Reading an antibody interface on the HigA antidote protein

The surface to be covered is a patch of helices and connecting loops rich in charge. Arg14, Arg20 and Arg36 supply positive charge, Glu19 and Glu27 supply negative charge, and Val11, Leu18, Val25 and Leu43 offer greasy ground between them. The target is an addiction module antidote protein of the HigA family, from Pararobbsia silviterrae. HigA proteins are the antitoxin halves of bacterial toxin-antitoxin pairs.

Target sequence: MANSEFIHPGVIVRQHCLERFNLSVTEAAAALGVSRQALTNLLGGKASISPEMALRLDKAFGGGAETWLQRQLLHDLAKARLRLNELNGVRMVTEQQSSLF

The binder is an antibody Fv with a heavy chain (HC) and a light chain (LC). Residues are counted straight along each chain, so numbers may differ from antibody numbering schemes.

Starting binder: VH: DVQLQESGPSLVKPSQTLSLTCSVTGDSVDDYAYSWIRKFPGNRLEYMGYVGYGDSTDYNPSLKSRISITRDTSKNQYYLDLNSVTTEDTATYYCANNAKLYWGQGTLVTVSA VL: DIVLTQSPATLSVTPGNSVSLSCRASQSVSDFLHWYQQKSHESPRLLIKYASNLGSGIPSRFSGSGSGTDFTLSINSVETEDFGMYFCQQTYDDPRTFGGGTKLEIK

The two are predicted to dock like this:
């Protein structure tokens, strides 16, 4: 079973936006107001969902811009965890130090 | 009219590479993801994987070490290569459009010595 | 992989009667469930797309229902041309998977 956090959000765009509505890449790019190459890069996992793209996806297909961005965030964090098994040079800050947040 | 047509050898020997071509008419191979699906004797269907969207691929994990799906947008074709075949790879092979869910007519490939 | 279980494996029916075929998914596929008909020596023919949407050129006696994990294909007043194999397919998660099929045969 694939972990949804490892799946690039472009797969979700393919399934829920393009394939659901029987759209070619050309037609979907037109609906989103982006270049064909920009959409192709997203669908192929070579580009991230930017805030602007999230707003475009929400307006054209729904789903919520924040939800699209959260999907991208979770994917990016999951990928970073695989690449960075351990964070060197990072120490826990205790409550005896002033609040950092 | 949209049409998908499989072509290639009907007989392949064990340990060889099975190579098939899908010719696409009416749609651009560059506008959709296109897949290979096979039907074994006994009516079991297996999705093999796809190519599309900037030449991205995704393969069924059961085949990942042996399968390659590629395309040539100038010829409006895409291809299947399946390495190291055995008699268990005997099946009817179909090409399909992943969005429109339309299939080619299929080609029977027998793997036999 | 999402497993699709079709039942019954074989369904015998007299022409003119109505039938329902079941497809159950091992986890939710939302409405990303499709139905195909396949007759001997033919490629699969799309009947129902996204659980309930009738495919192009498909007679209205075919209908689909369900979402999540439980799906039904209904054939109202079966005709002799309807006999053959019926498969469900999910496209919610990769790899896409198919059910084992239901054979519809004359009683």

At the start, HC Asp30 and HC Asp31 both pair with target Arg36, and HC Tyr53 lies against Arg14, Val25 and Leu43. On the other chain, LC Asp31 pairs with Arg20, LC Asp94 with Arg14, and LC Arg96 with Glu19. Every structure and every effect below comes from a prediction model, not from measurement, and real binding may differ. "The template" always means the best design so far.

Problem: Does the HC swap D31E give this binder better predicted affinity for the target than the template has?

Solution: Yes, better predicted affinity. HC residue 31 sits in the first heavy-chain loop (CDR-H1). As aspartate it pairs with target Arg36, hydrogen-bonds to Thr26 and touches Ser24, while its backbone bonds to the backbone of Val25. Glutamate keeps all of this and adds side-chain hydrogen bonds to the backbone of Val25 and Thr26. The likely reason is that the longer side chain keeps the negative charge and reaches more partners. D31E is carried forward in the template.

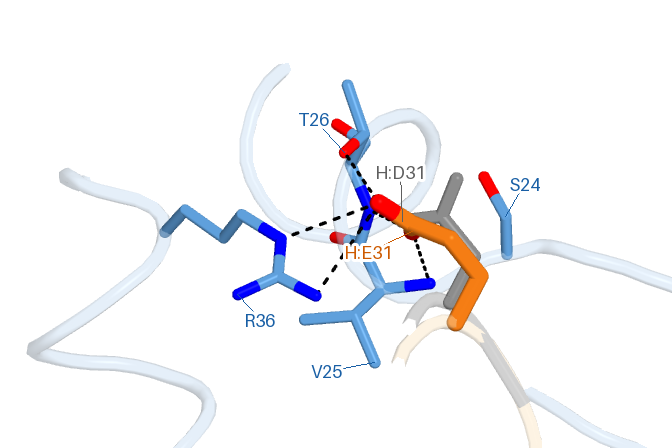
HC D31E beside target Ser24, Val25, Thr26 and Arg36, with the old side chain gray, the new one orange and the target's residues blue. Only one of the repeated predictions is pictured each time, with dashes for its possible hydrogen bonds; the description keeps to bonds found in a majority of the models.

Problem: Does the LC Y50D mutant outperform the template in predicted binding?

Solution: No, it is predicted to underperform by a wide margin. LC Tyr50, in CDR-L2, lies against target Arg20. With aspartate there, the model finds no dependable placement for the binder. An acid might seem a natural partner for an arginine, but it gives up the broad aromatic ring, which is probably what matters here. The template keeps Tyr50.

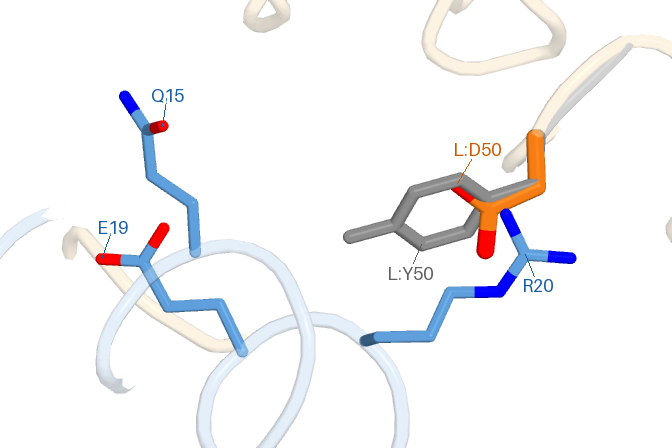
LC Y50D, laid onto the template's pose, near target Gln15, Glu19 and Arg20.

Problem: Would the LC D31K mutant be expected to bind the target better or worse than the template?

Solution: Much worse than the template, by prediction. LC Asp31, in CDR-L1, forms a salt bridge with target Arg20. Lysine turns that attraction into a meeting of two positive charges, a plausible cause of the loss, and the modelled complex is no longer trustworthy. The template is unchanged.

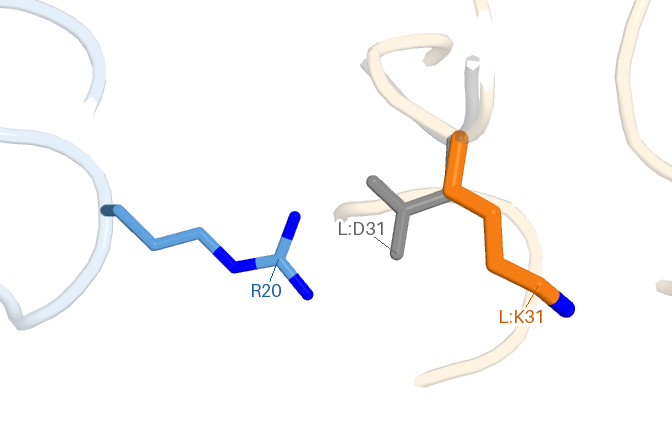
LC D31K, laid onto the template's pose, near target Arg20.

Problem: Will the target be bound less tightly, by prediction, after the HC swap E31Q?

Solution: Yes, far less tightly in the model. Glutamine is nearly the same size as the template's glutamate. It still hydrogen-bonds to Thr26 and to the backbone of Val25 and Thr26, and it gains a bond to Ser24. What disappears is the salt bridge with target Arg36. That points to the negative charge, rather than hydrogen bonding alone, as the valuable feature. Glu31 stays.

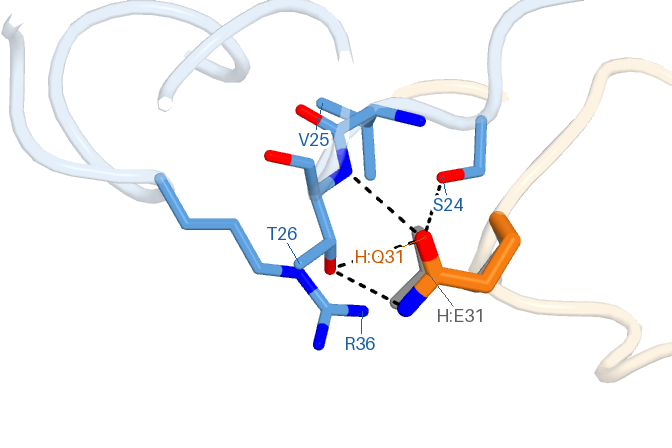
HC E31Q beside target Ser24, Val25, Thr26 and Arg36.

Problem: With respect to the target, would you kindly let me know whether the HC N98D mutant is predicted to be an improvement on the template?

Solution: No, the two are predicted to be roughly equal. HC Asn98, in CDR-H3, only grazes target Glu19, and aspartate does the same. Two acids near each other might be expected to repel, but the contact is probably too slight for that to count. The template keeps Asn98.

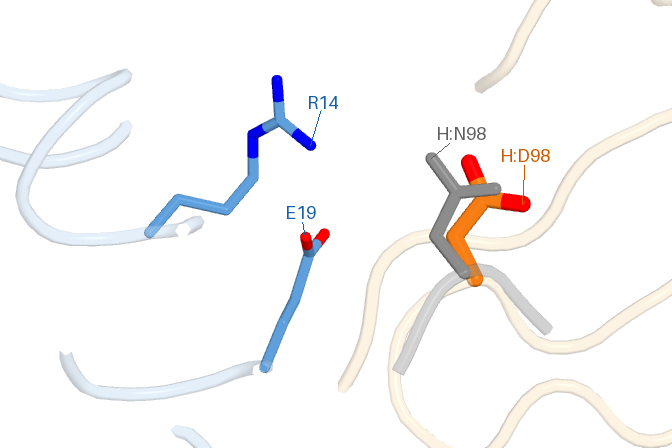
HC N98D near target Arg14 and Glu19.

Problem: Suppose HC N98K and LC D31P were present together. Would this binder become a poorer predicted binder of the target?

Solution: Yes, a much poorer one in the model, with no reliable pose. HC Asn98 had little contact to lose, whereas LC Asp31 had its salt bridge with target Arg20, which proline cannot make. Losing that charge pair may well contribute, but the two swaps arrive together and their shares cannot be separated. Neither is kept.

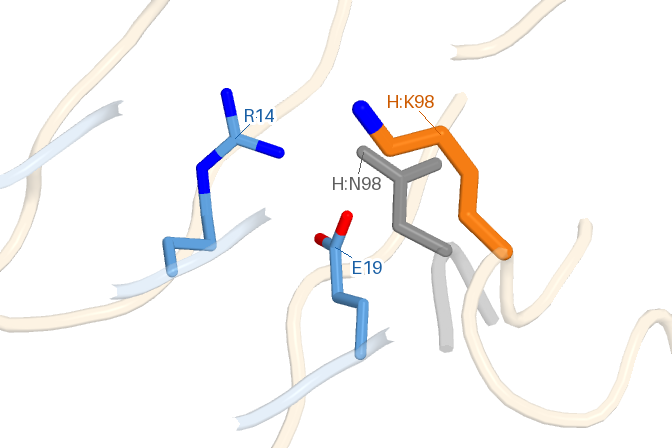
HC N98K, laid onto the template's pose, near target Arg14 and Glu19.

Problem: Does the HC pair Y53W/K100N give this binder better predicted affinity for the target than the template has?

Solution: No, far poorer predicted affinity. In the template, HC Tyr53 of CDR-H2 lies against target Arg14, Val25 and Leu43, and HC Lys100 of CDR-H3 rests on Asn22. In the mutant the binder settles in a different pose: Trp53 meets Phe21 instead, and Asn100 has no lasting contact. Tryptophan's greater bulk may not fit the original site, though the pairing leaves that unproven. The template stands.

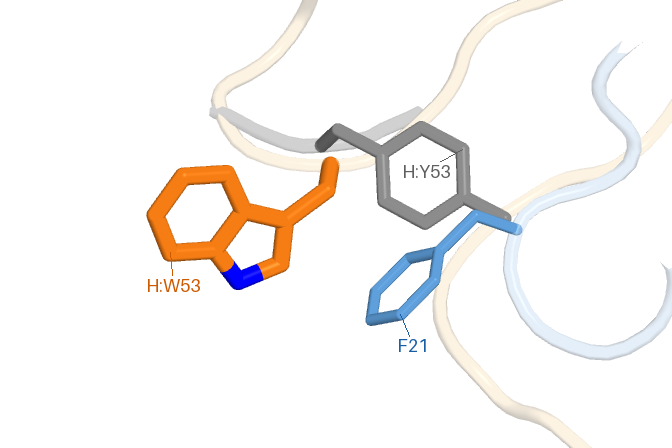
HC Y53W near target Phe21, with the template's binder laid onto the mutant's pose.

Problem: Does the mutant with HC Y32V and LC Y50I outperform the template in predicted binding?

Solution: No, it is predicted to underperform badly. HC Tyr32 covers target Leu23 and Ser24, and LC Tyr50 covers Arg20. Both swaps replace an aromatic ring with a smaller, purely greasy side chain, and the model can no longer place the binder with confidence. Lost aromatic surface is a reasonable suspicion, but which swap does more harm is unknown. Both tyrosines remain.

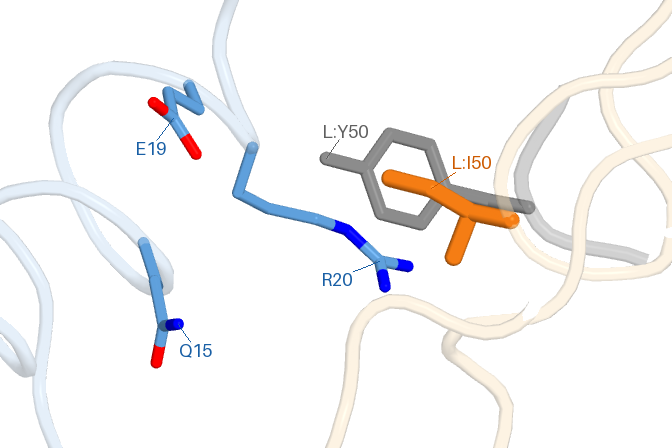
LC Y50I, laid onto the template's pose, near target Gln15, Glu19 and Arg20.

Problem: Would the HC E31S/A33S mutant be expected to bind the target better or worse than the template?

Solution: Much worse than the template, according to the model. HC Ala33 has no steady contact with the target, while HC Glu31 holds Arg36 and a cluster of hydrogen bonds around Ser24, Val25 and Thr26. Serine is short and uncharged, so it cannot replace that salt bridge. This is the likelier source of the damage, although A33S was not tested alone. The template is unchanged.

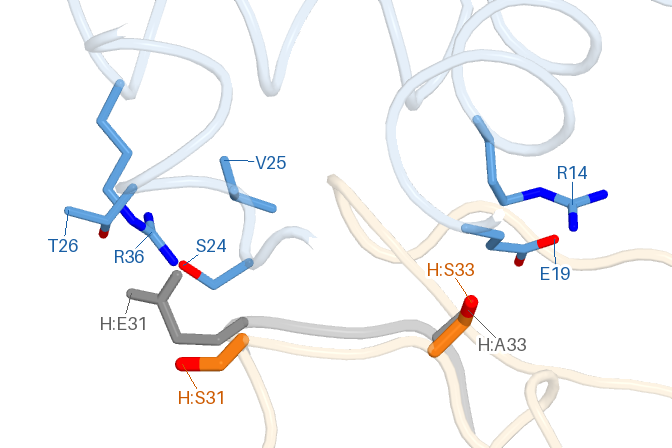
HC E31S and A33S, laid onto the template's pose, near target Arg14, Glu19, Ser24, Val25, Thr26 and Arg36.

Problem: Will the target be bound less tightly, by prediction, after the HC swaps E31F/S56R?

Solution: Yes, far less tightly in the model. The binder moves to a different pose, where Phe31 finds no steady partner on the target. Arg56, in CDR-H2, gains a salt bridge with target Glu27, where Ser56 had only touched Gly44. That new pair does not make up for the rest. Loss of the acid at HC 31 is a probable factor, but the swaps are not separated. Neither is carried forward.

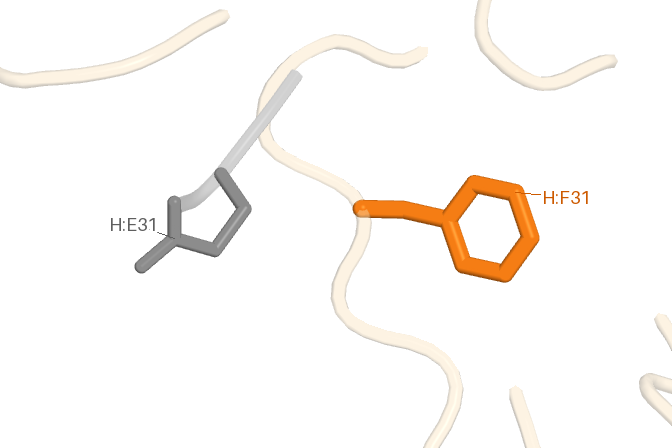
HC E31F, with the template's binder laid onto the mutant's pose; no target residue is close enough to be drawn.

Problem: With respect to the target, would you kindly let me know whether the HC G54H mutant is predicted to be an improvement on the template?

Solution: No, a large step backward is predicted. HC Gly54, in CDR-H2, sits close to target Thr40 and Lys46 with very light contact. Histidine there leaves the model without a credible pose. The side chain is probably too bulky for the space beside the target. Glycine stays.

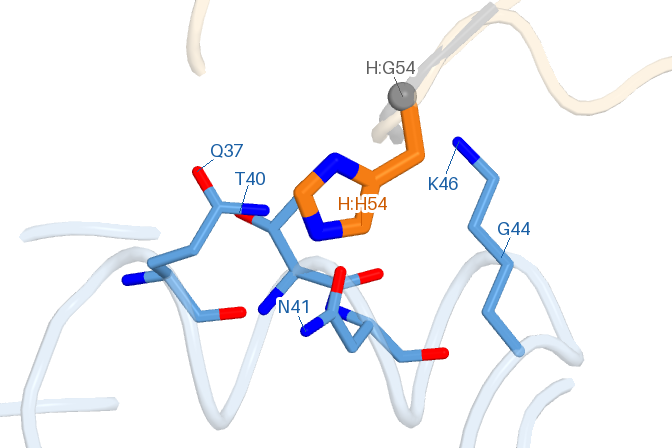
HC G54H, laid onto the template's pose, near target Gln37, Thr40, Asn41, Gly44 and Lys46.

Problem: Suppose LC S30R/R96Y were present. Would this binder become a poorer predicted binder of the target?

Solution: No, a better one, by prediction. LC Arg96, in CDR-L3, pairs with target Glu19 but also sits near Arg14, a like charge. Tyr96 instead hydrogen-bonds to both Arg14 and Glu19 and lies against Gln15. LC Arg30, in CDR-L1, merely brushes His16. Elsewhere, HC Glu31 gains a bond to Ser24, HC Tyr50 one to Arg14, and HC Asn98 settles against Glu19. Relief from the arginine clash is a likely benefit, but S30R was not tested apart from R96Y. Both swaps join D31E in the template.

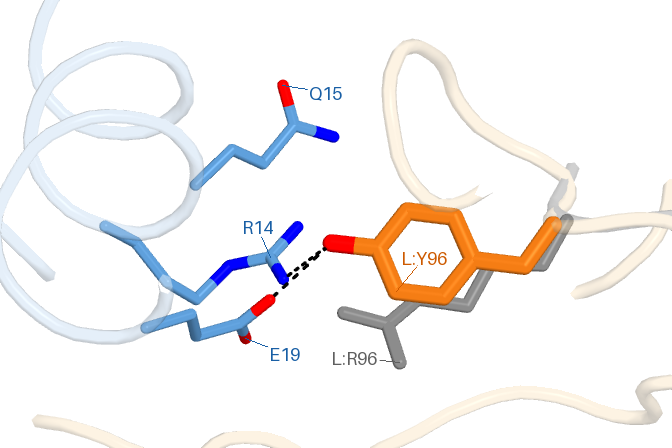
LC R96Y beside target Arg14, Gln15 and Glu19.

Problem: Does the combination of HC Y53F and LC F32Y give this binder better predicted affinity for the target than the template has?

Solution: No, about equal predicted affinity. HC Phe53 keeps the contacts of Tyr53 with target Arg14, Leu18, Val25 and Leu43. LC Tyr32, in CDR-L1, gains a hydrogen bond to His16 but no longer lies against Arg20. Both swaps preserve an aromatic ring, which may explain the small net effect. The template is kept.

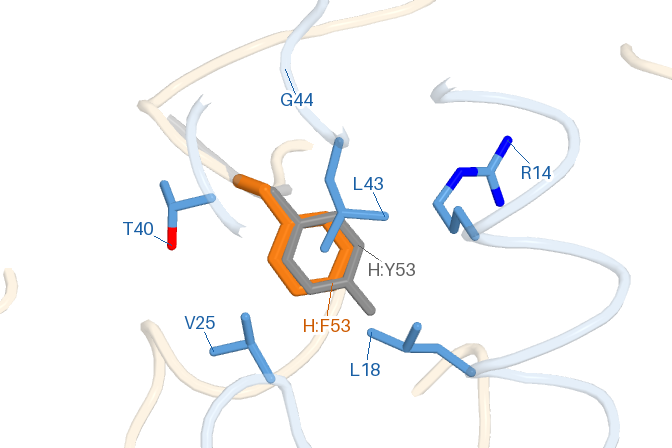
HC Y53F near target Arg14, Leu18, Val25, Thr40, Leu43 and Gly44.

Problem: Does the mutant with HC S56N and LC F32S outperform the template in predicted binding?

Solution: No, they are predicted to perform alike. HC Asn56 sits more firmly against target Gly44, while LC Ser32 loses Phe32's contacts with His16 and Arg20. LC Lys49 gains a bond to Asn22, but HC Glu31 loses its bond to Ser24 and LC Tyr50 its bond to the backbone of Glu19. Gains and losses may offset each other; the contacts do not settle it. The template stays.

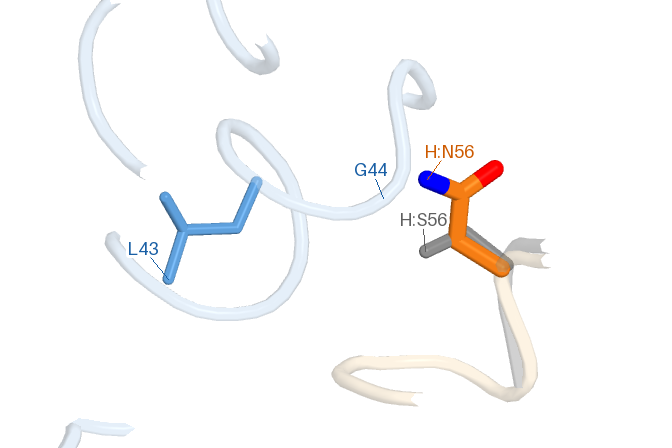
HC S56N near target Leu43 and Gly44.

Problem: Would the HC G54A mutant be expected to bind the target better or worse than the template?

Solution: Neither; the prediction is about the same. Alanine rests against target Lys46, where glycine made only light contact, and LC Tyr96 picks up a bond to Gln15. One small methyl group seems to fit where histidine did not. Gly54 is retained.

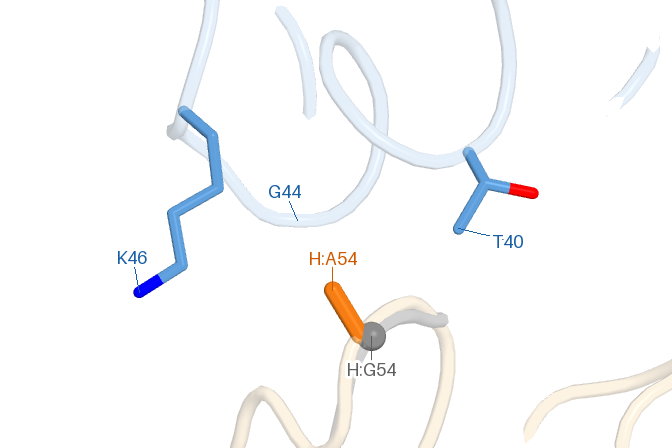
HC G54A near target Thr40, Gly44 and Lys46.

Problem: Will the target be bound less tightly, by prediction, after the LC swap Y50R?

Solution: Yes, far less tightly in the model, which offers no convincing pose. LC Tyr50 now hydrogen-bonds to the backbone of target Glu19 as well as lying against Arg20. Arginine, like aspartate before it, lacks the aromatic ring, and it also brings a second positive charge close to Arg20. Tyr50 stays.

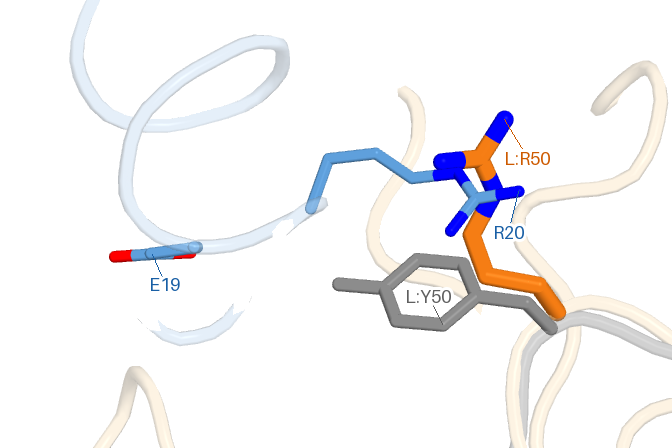
LC Y50R, laid onto the template's pose, near target Glu19 and Arg20.

The best design overall carries HC D31E with LC S30R/R96Y. It is predicted to bind better than the starting binder, and its modelled interface earns moderate confidence.

Final binder: VH: DVQLQESGPSLVKPSQTLSLTCSVTGDSVDEYAYSWIRKFPGNRLEYMGYVGYGDSTDYNPSLKSRISITRDTSKNQYYLDLNSVTTEDTATYYCANNAKLYWGQGTLVTVSA VL: DIVLTQSPATLSVTPGNSVSLSCRASQSVRDFLHWYQQKSHESPRLLIKYASNLGSGIPSRFSGSGSGTDFTLSINSVETEDFGMYFCQQTYDDPYTFGGGTKLEIK

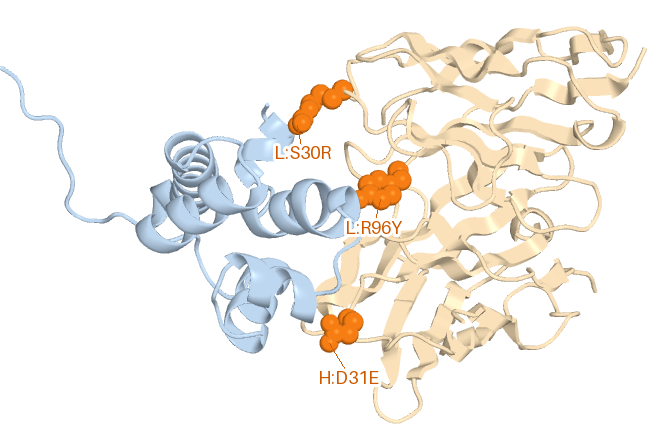
The whole final complex, with the target pale blue, the binder pale orange, and the side chains that differ from the start shown as orange spheres.

What, then, does this target want from a binder? The predictions favor an acid at HC 31 to meet target Arg36, with glutamate ahead of aspartate; neutral glutamine does badly even with its hydrogen bonds intact. They favor an acid at LC 31 facing Arg20, where lysine is strongly disfavored. At LC 50 they favor tyrosine, since neither acid nor base replaces it, and isoleucine also fails, though in company with another swap. Tyrosine at LC 96, between Arg14 and Glu19, looks promising, but its credit is shared with S30R.

Other positions are more forgiving. HC 54 accepts glycine or alanine but not bulky histidine. HC 98 takes asparagine or aspartate equally well. HC 53 appears to accept tyrosine or phenylalanine, and LC 32 seems tolerant, although those swaps were tried only in pairs. The main things to avoid are removing the acids that face the target's arginines, placing new positive charge beside Arg20, and forcing bulk into the tight spot at HC 54.